# Substitutions in a nanobody against an archaeal lipoate–protein ligase

The target, an archaeal lipoate–protein ligase or possibly one domain of it: MKKEVTTKKAGGKLLRVKVDYTGDTINNVVLGGDFFMHPEEKIEELENSLKNTKVADVKKRVYEVVDGVVLYGVDADTIVESVLEAAK

The starting nanobody, numbered sequentially along the chain: QVQLQESGGGLVQAGDSLRLSCAASGRTISDLNIGWFRQAPGKEREFVAASARKNYYADSVKGRFTISRNNAKNTVYLQMNSLKPEDTAVYYCVAAEYTPNGGPSFNEGTDYWGQGTQVTVSS

In silico complex, binder last:
Amino acid sequence: MKKEVTTKKAGGKLLRVKVDYTGDTINNVVLGGDFFMHPEEKIEELENSLKNTKVADVKKRVYEVVDGVVLYGVDADTIVESVLEAAK
Amino acid sequence: QVQLQESGGGLVQAGDSLRLSCAASGRTISDLNIGWFRQAPGKEREFVAASARKNYYADSVKGRFTISRNNAKNTVYLQMNSLKPEDTAVYYCVAAEYTPNGGPSFNEGTDYWGQGTQVTVSS
């Protein structure tokens, strides 16, 4: 199953999340939009951390990766919420 | 509500040092994540450094810039060493709510930004 969610919180940047999932398992996630993440390589690390991941584990995985990250235009909770919404 | 005032900018030569200050009022900086962003003419605002649960630096400034806090003065500093013409920009400080999980998140529309201080580095 493949779904895309586009979100923009007030005062923030665009977040686009594409999820490929089967039941309660996320097969792959692609993050896009016009927000910034520093270091930039952490975007790919976050996408990789969510491969073959249970929906119930998404929040934990996102928080672990973004611990070493500065976000601009988006926050960790919005990323979590958007991934979960796309996997419905 | 917090107000931020930057200071310490100016015109310097390549290789010089400057220290920028970000003085906060209305709230104690111990409750805040504080960042420095910069914007050159015709470019988007870019991340420079942040003081949060730990210190964060953009790759372009790492090893040259150091962020620090003085809680007694409610002020955050950006020590900028070995300045280059490419560092020329308006430097803004920003305050966001403390985030106990993950790194800091800053948002142009909802966070508290200072007015900026000009740093110009000549060849």

All structures here are computed, and the effect of each substitution is inferred from those predictions rather than measured.

## A58W and E108D

Per the model, binding moves upward with A58W and E108D. In the binder's CDR2, A58 only grazes target H38, while tryptophan is large enough to rest against it. In CDR3, the shorter aspartate keeps the hydrogen bond and packing that glutamate had with target Y72. Either substitution could be responsible, and both carry forward as the reference, the best design so far.

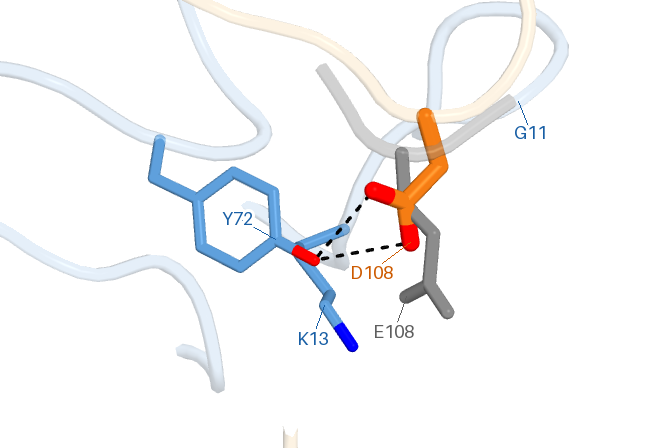
E108D near target G11, K13 and Y72, with the old side chain gray, the new one orange and target residues blue. In every panel, a dashed line is a polar contact in that particular model; the text follows the consensus of the predictions, so the two can differ.

## S105V and D108E

Introducing S105V and D108E is predicted to lower binding. In CDR3, valine gives up serine's hydrogen bond to the target's V74 backbone, stays against D75 and adds contact with L71. Binder N107 gains a hydrogen bond to the target's G73 backbone, and E108 still engages Y72. These contacts single out neither substitution, and the reference stands.

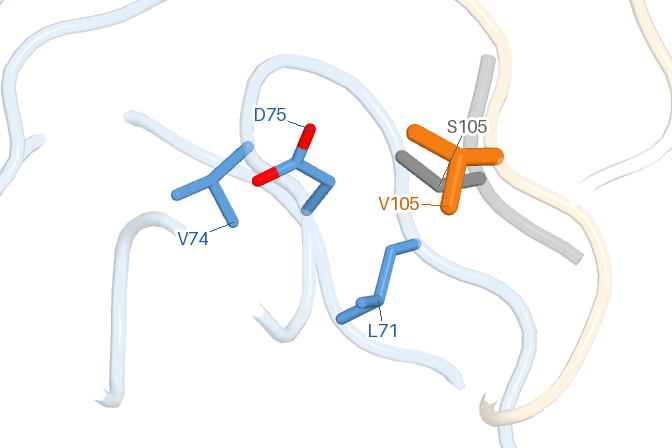
S105V with target L71, V74 and D75.

## G103A and P104I

Modeling suggests that with G103A and P104I the binder gains affinity. Alanine trades glycine's backbone hydrogen bond to target V66 for nonpolar contact with V66 and L71. Isoleucine keeps proline's contact with V70 and its backbone bond to L71, and adds contact with G68.

Unlike proline, isoleucine has a backbone NH to donate, and a backbone bond to target V69 appears. Binder G102 forms another with G68. Closer pairing of CDR3 with this stretch plausibly outweighs binder Y56 losing its hold on D67 and V69. The pair joins the reference.

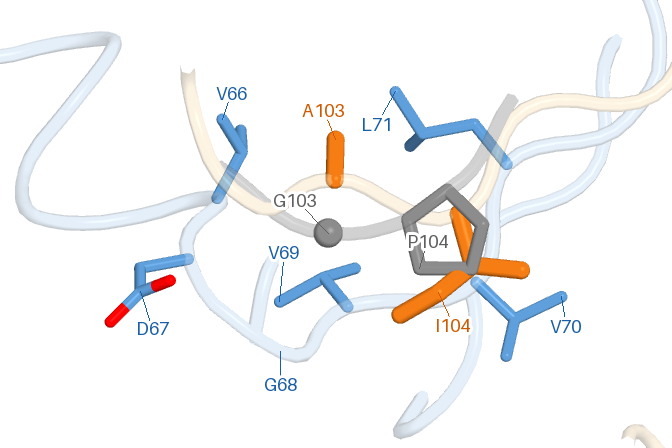
G103A and P104I along target V66 through L71.

## N101Y and G102R

If N101Y and G102R are introduced, the predicted verdict is a large impairment. Binder N101 lies against target Y63 and A76, and G102 bonds to the G68 backbone. Their replacements lose all of this, with tyrosine just brushing D67 and arginine skimming V66 through G68. Two bulky neighbors may be more than this part of CDR3 can accommodate.

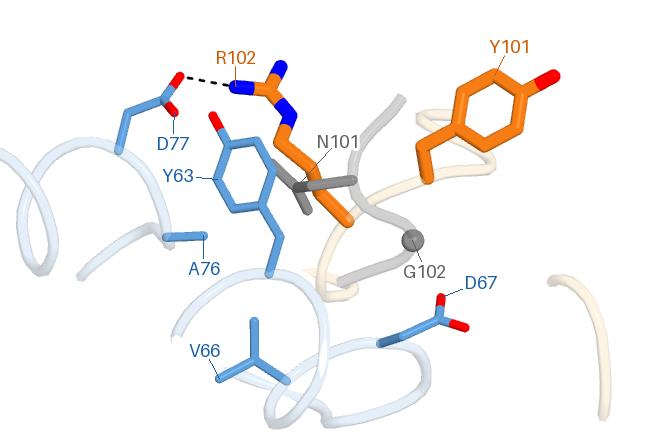
N101Y and G102R with target Y63, V66, D67, A76 and D77.

## D59L and G102A

Here is the model's call for D59L and G102A: binding is sharply down. CDR2 position 59 hardly reaches target H38 with either side chain. A102 touches Y63 but lacks glycine's backbone bond to G68, while binder I104 loses contact with G68 and framework F47 with F36. Even a methyl group may disturb the loop at 102, though D59L could contribute.

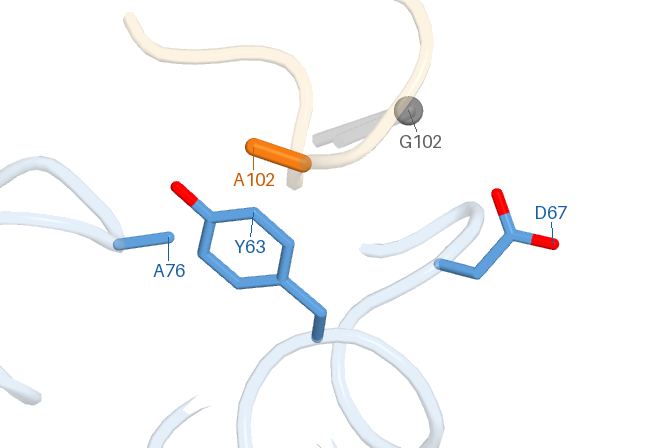
G102A with target Y63, D67 and A76.

## G102R and G109A

Relative to the reference, modeled binding moves downward after G102R and G109A. This time arginine keeps the backbone bond to target G68 and adds a salt bridge to D67. A109 loses glycine's backbone bond to the target's G11 loop, while binder N107 picks up hydrogen bonds to A10 and G11. The new contacts apparently fail to make up for replacing two flexible glycines.

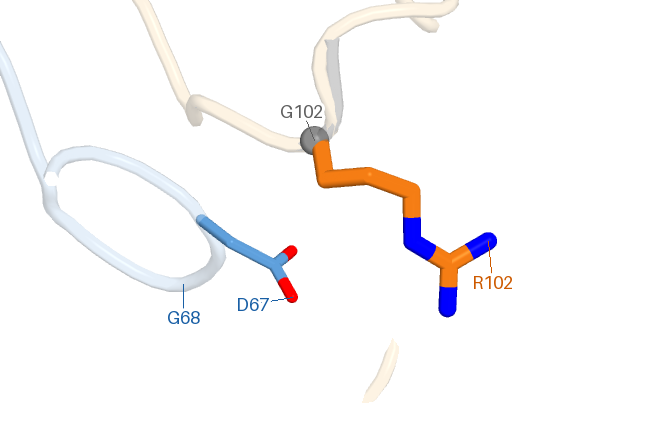
G102R with target D67 and G68.

## I104Q

Introducing I104Q is expected to weaken binding greatly. Glutamine preserves the backbone bonds to target V69 and L71 and still meets V70, but contact with G68 disappears. As the only substitution, it shows that the side chain matters here. A polar amide is probably a poor substitute for branched hydrocarbon on this nonpolar patch.

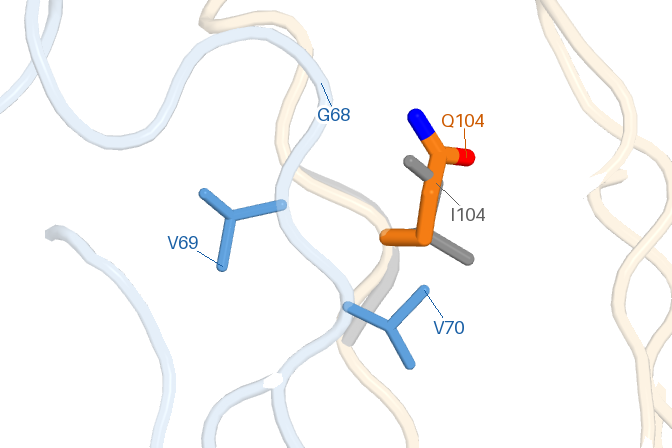
I104Q with target G68, V69 and V70.

## N101Y and S105D

With N101Y and S105D, modeling suggests the binder loses affinity. Y101 now retains asparagine's contacts with target Y63 and A76. D105 adds contact with L71, but places a negative charge close to target D75. Repulsion is a reasonable explanation, although the tyrosine may carry its own cost.

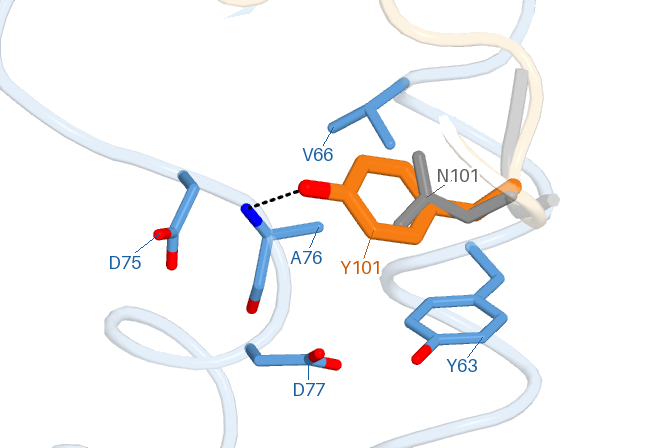
N101Y with target Y63, V66, D75, A76 and D77.

## F106I

If F106I goes in, the computed result is a major setback for binding. Isoleucine keeps this CDR3 position's backbone bonds to target L71 and G73, but its side chain meets Y72 instead of V70. Binder Y56 also loses V70, and framework W113 loses Y72. The phenyl ring seems to support packing around the target's strand in a way a smaller, branched residue cannot.

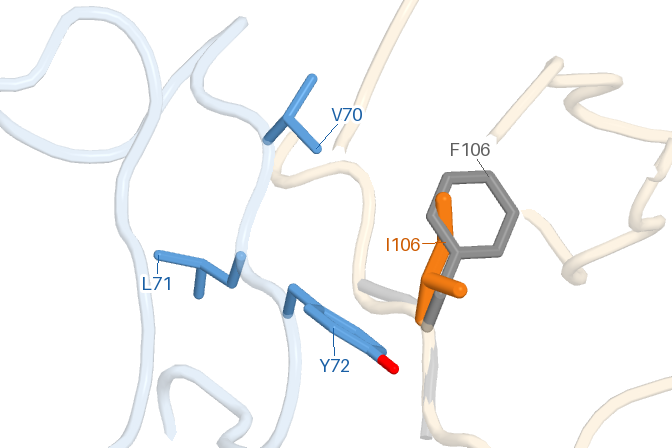
F106I with target V70, L71 and Y72.

## Y57F and D108E

The prediction for Y57F and D108E is that binding is down. CDR2 position 57 bonds to target H38 through its backbone, and this survives removal of the hydroxyl. In the current reference, D108 has a backbone bond to G11 and both packs against and hydrogen-bonds to Y72. Glutamate keeps only the Y72 hydrogen bond. Both variants that restore it fare worse, hinting that the shorter acid fits better.

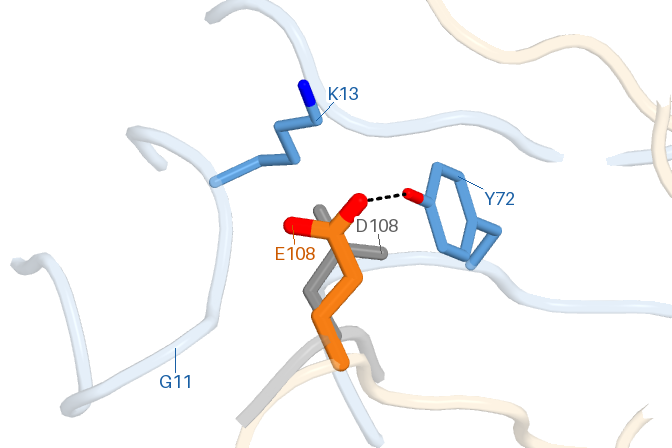
D108E with target G11, K13 and Y72.

## I104Y

Per the model, I104Y sends binding steeply downward. Tyrosine touches the same target residues as isoleucine, G68 and V70, and keeps both backbone bonds, so the contacts do not explain the drop. A broad ring may simply fit this site less well.

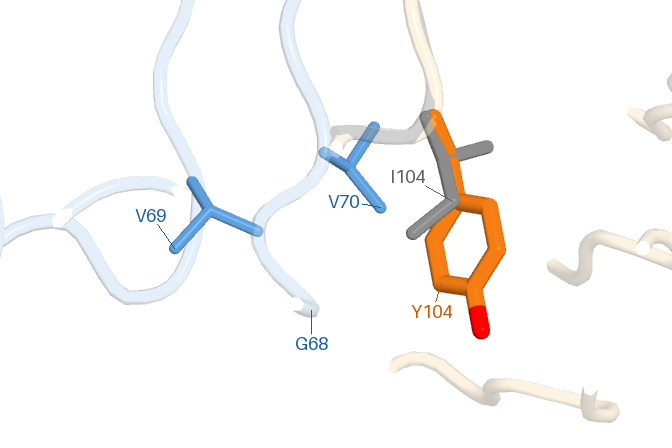
I104Y with target G68, V69 and V70.

## G102N and N107D

Introducing G102N and N107D should, by the model, lower binding substantially. N102 retains the backbone bond to target G68 and adds a hydrogen bond to D67. Further along CDR3, N107 lies against G73 and bonds to the G73 and V74 backbone, and aspartate exchanges all that for a salt bridge to K9. Leaving that loop may be costly, as may replacing G102.

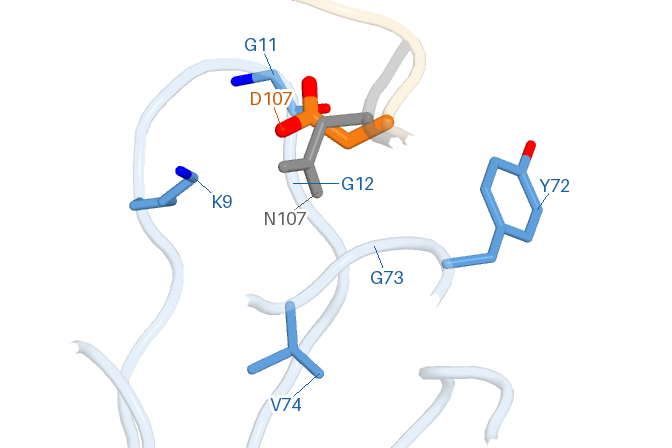
N107D with target K9, G11, G12, Y72, G73 and V74.

## N101W and I104W

Modeling suggests a severe loss of affinity upon N101W and I104W. In the reference, these positions touch target Y63 and A76, and G68 through L71, respectively. The variant cannot be placed reliably on the target, so its contacts are unknown. Crowding by two large indole rings is one possibility.

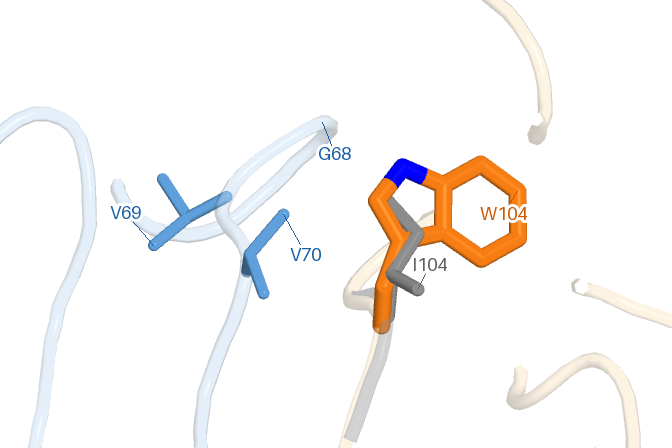
I104W with target G68, V69 and V70.

## D108N and G109L

If D108N and G109L are introduced, the predicted verdict is weaker binding. N108 still engages target Y72, and L109 rests against A10 and G11, but both positions lose their backbone bonds to G11. As with G109A, binder N107 makes new bonds to A10 and G11. The recurring shift suggests that a side chain at 109 changes how the two loops meet.

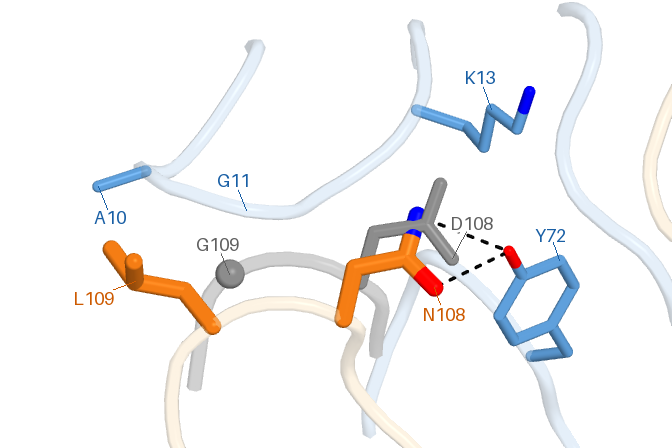
D108N and G109L with target A10, G11, K13 and Y72.

## D59T and I104F

Here is the model's call for D59T and I104F: binding is far down. T59 remains at the fringe of target H38, and F104 reproduces isoleucine's contacts with G68 through L71. The contacts offer no explanation, but the resemblance to I104Y casts suspicion on the ring.

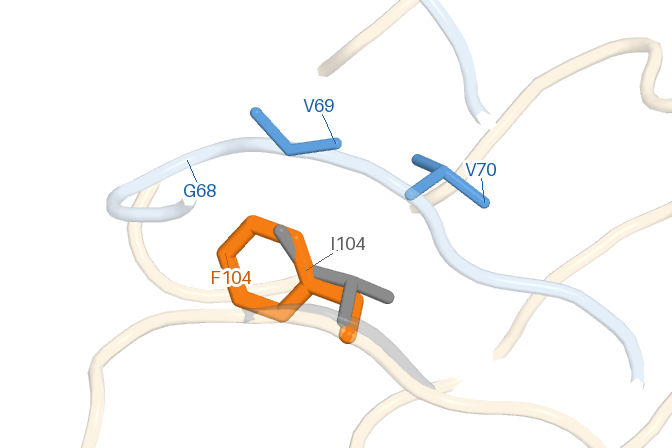
I104F with target G68, V69 and V70.

## Y56W and G102L

Modeled binding moves well below the reference after Y56W and G102L. In CDR2, tryptophan keeps tyrosine's contacts with target G68 and V70 and adds a hydrogen bond to the G68 backbone. L102 retains its backbone bond and gains contact with D67. No lost contact accounts for the result. Every G102 replacement so far has fared worse, though always alongside another substitution.

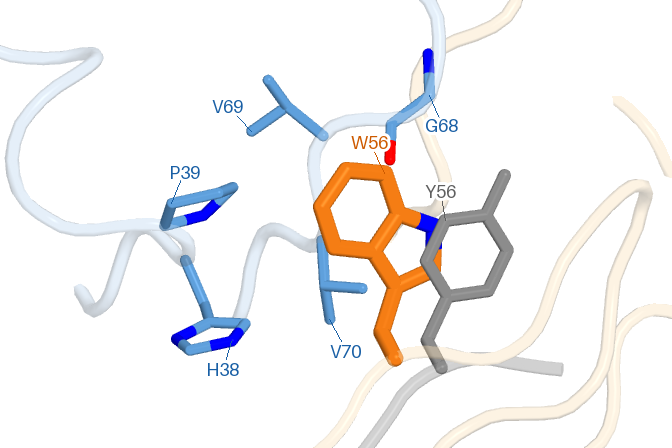
Y56W with target H38, P39, G68, V69 and V70.

## P100E and N107I

Introducing P100E and N107I is predicted to raise binding. CDR3 position 100 goes from no consistent contact to a faint one with target Y63. I107 gives up asparagine's hydrogen bonds but lies along G73, V74 and D75, while contact with L71 passes from binder A103 to S105. Nonpolar coverage of the target loop may be the benefit, though removing a proline could also help. Both substitutions enter the reference.

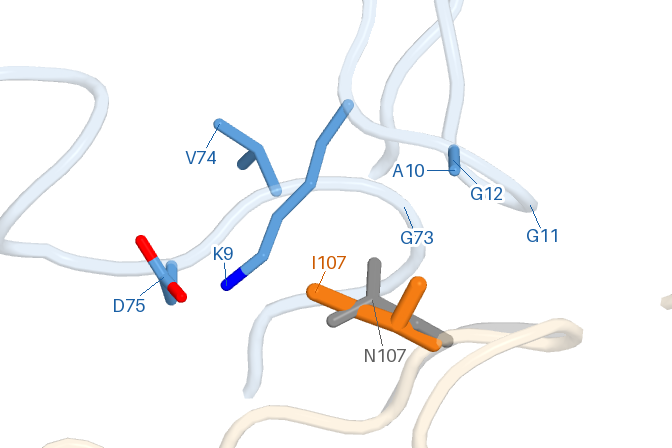
N107I with target K9 through G12 and G73 through D75.

## S105V

Modeling suggests that the binder gains affinity with S105V alone. Valine stays against target L71 and D75 without serine's hydrogen bond to V74, and binder I107 loses its D75 contact. Valine may suit L71 better, and its branching favors an extended backbone. The earlier loss with S105V could therefore reflect the accompanying D108E or the different surrounding loop. This variant becomes the reference.

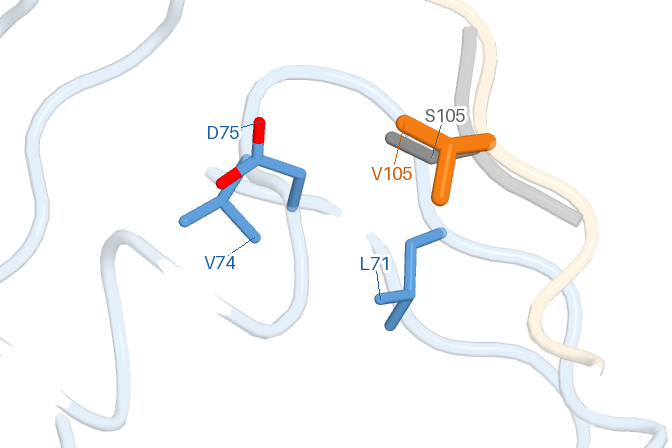
S105V with target L71, V74 and D75.

## I104L and G109F

If I104L and G109F are introduced, the forecast is heavily impaired binding. Leucine moves the branch point of the side chain that covers target G68 and V70, and phenylalanine adds a ring where glycine bonds to G11. The model finds no dependable arrangement for this complex, so neither new contacts nor blame can be assigned.

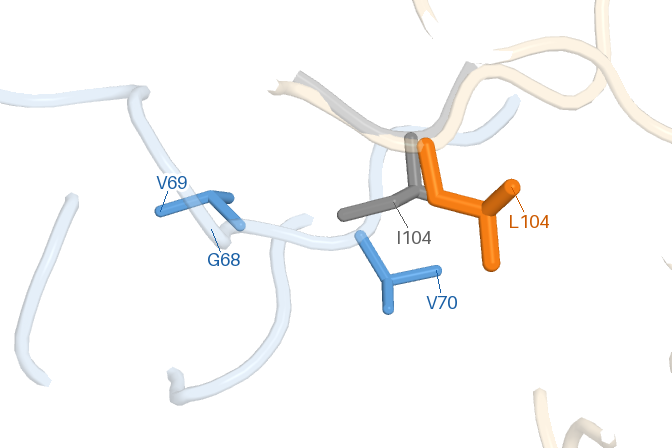
I104L with target G68, V69 and V70.

## What this target wants from a binder

The best design carries A58W, P100E, G103A, P104I, S105V, N107I and E108D. It is predicted to bind far better than the starting nanobody, with a confidently modeled interface.

Its sequence: QVQLQESGGGLVQAGDSLRLSCAASGRTISDLNIGWFRQAPGKEREFVAASARKNYYWDSVKGRFTISRNNAKNTVYLQMNSLKPEDTAVYYCVAAEYTENGAIVFIDGTDYWGQGTQVTVSS

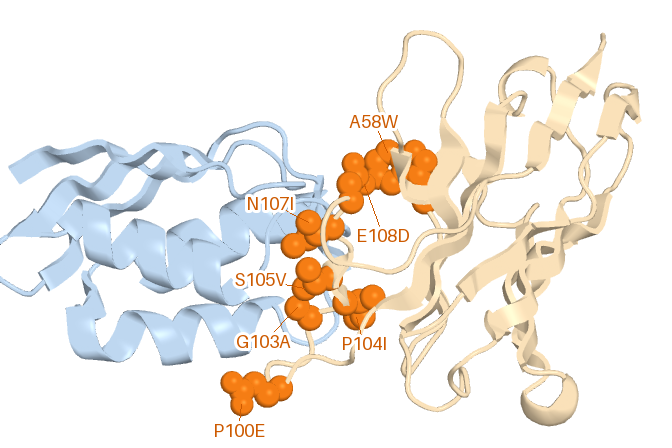
The final complex, with the target pale blue, the binder pale orange and side chains that differ from the start as orange spheres.

The predictions favor a CDR3 that pairs backbone to backbone with target G68 through G73, using binder positions 102, 104 and 106, and with G11, using 108 and 109. Along that stretch they favor nonpolar side chains of particular shapes. The clearest evidence, from single substitutions, supports isoleucine at 104 and phenylalanine at 106 against target V70, and valine at 105 against L71. Paired substitutions support a small alanine at 103, isoleucine at 107 and a short aspartate at 108 beside target Y72.

Around this core, the model places binder F37, R45 and W113 against target Y72, F47 and W58 against F36, and Y56 against G68 and V70. Binder Y57 bonds to H38, and N101 meets Y63 and V66. Salt bridges join binder R53 to target D67 and binder E44 to target K13.

The predictions disfavor glutamine or aromatic rings at 104 and isoleucine at 106. Less firmly, since these changes came in pairs, they argue against replacing the glycines at 102 and 109, bulky rings at 101, and aspartate at 105 or 107. Added salt bridges and hydrogen bonds repeatedly accompany weaker predicted binding, so preserving the loop's fit appears to matter more than collecting polar contacts.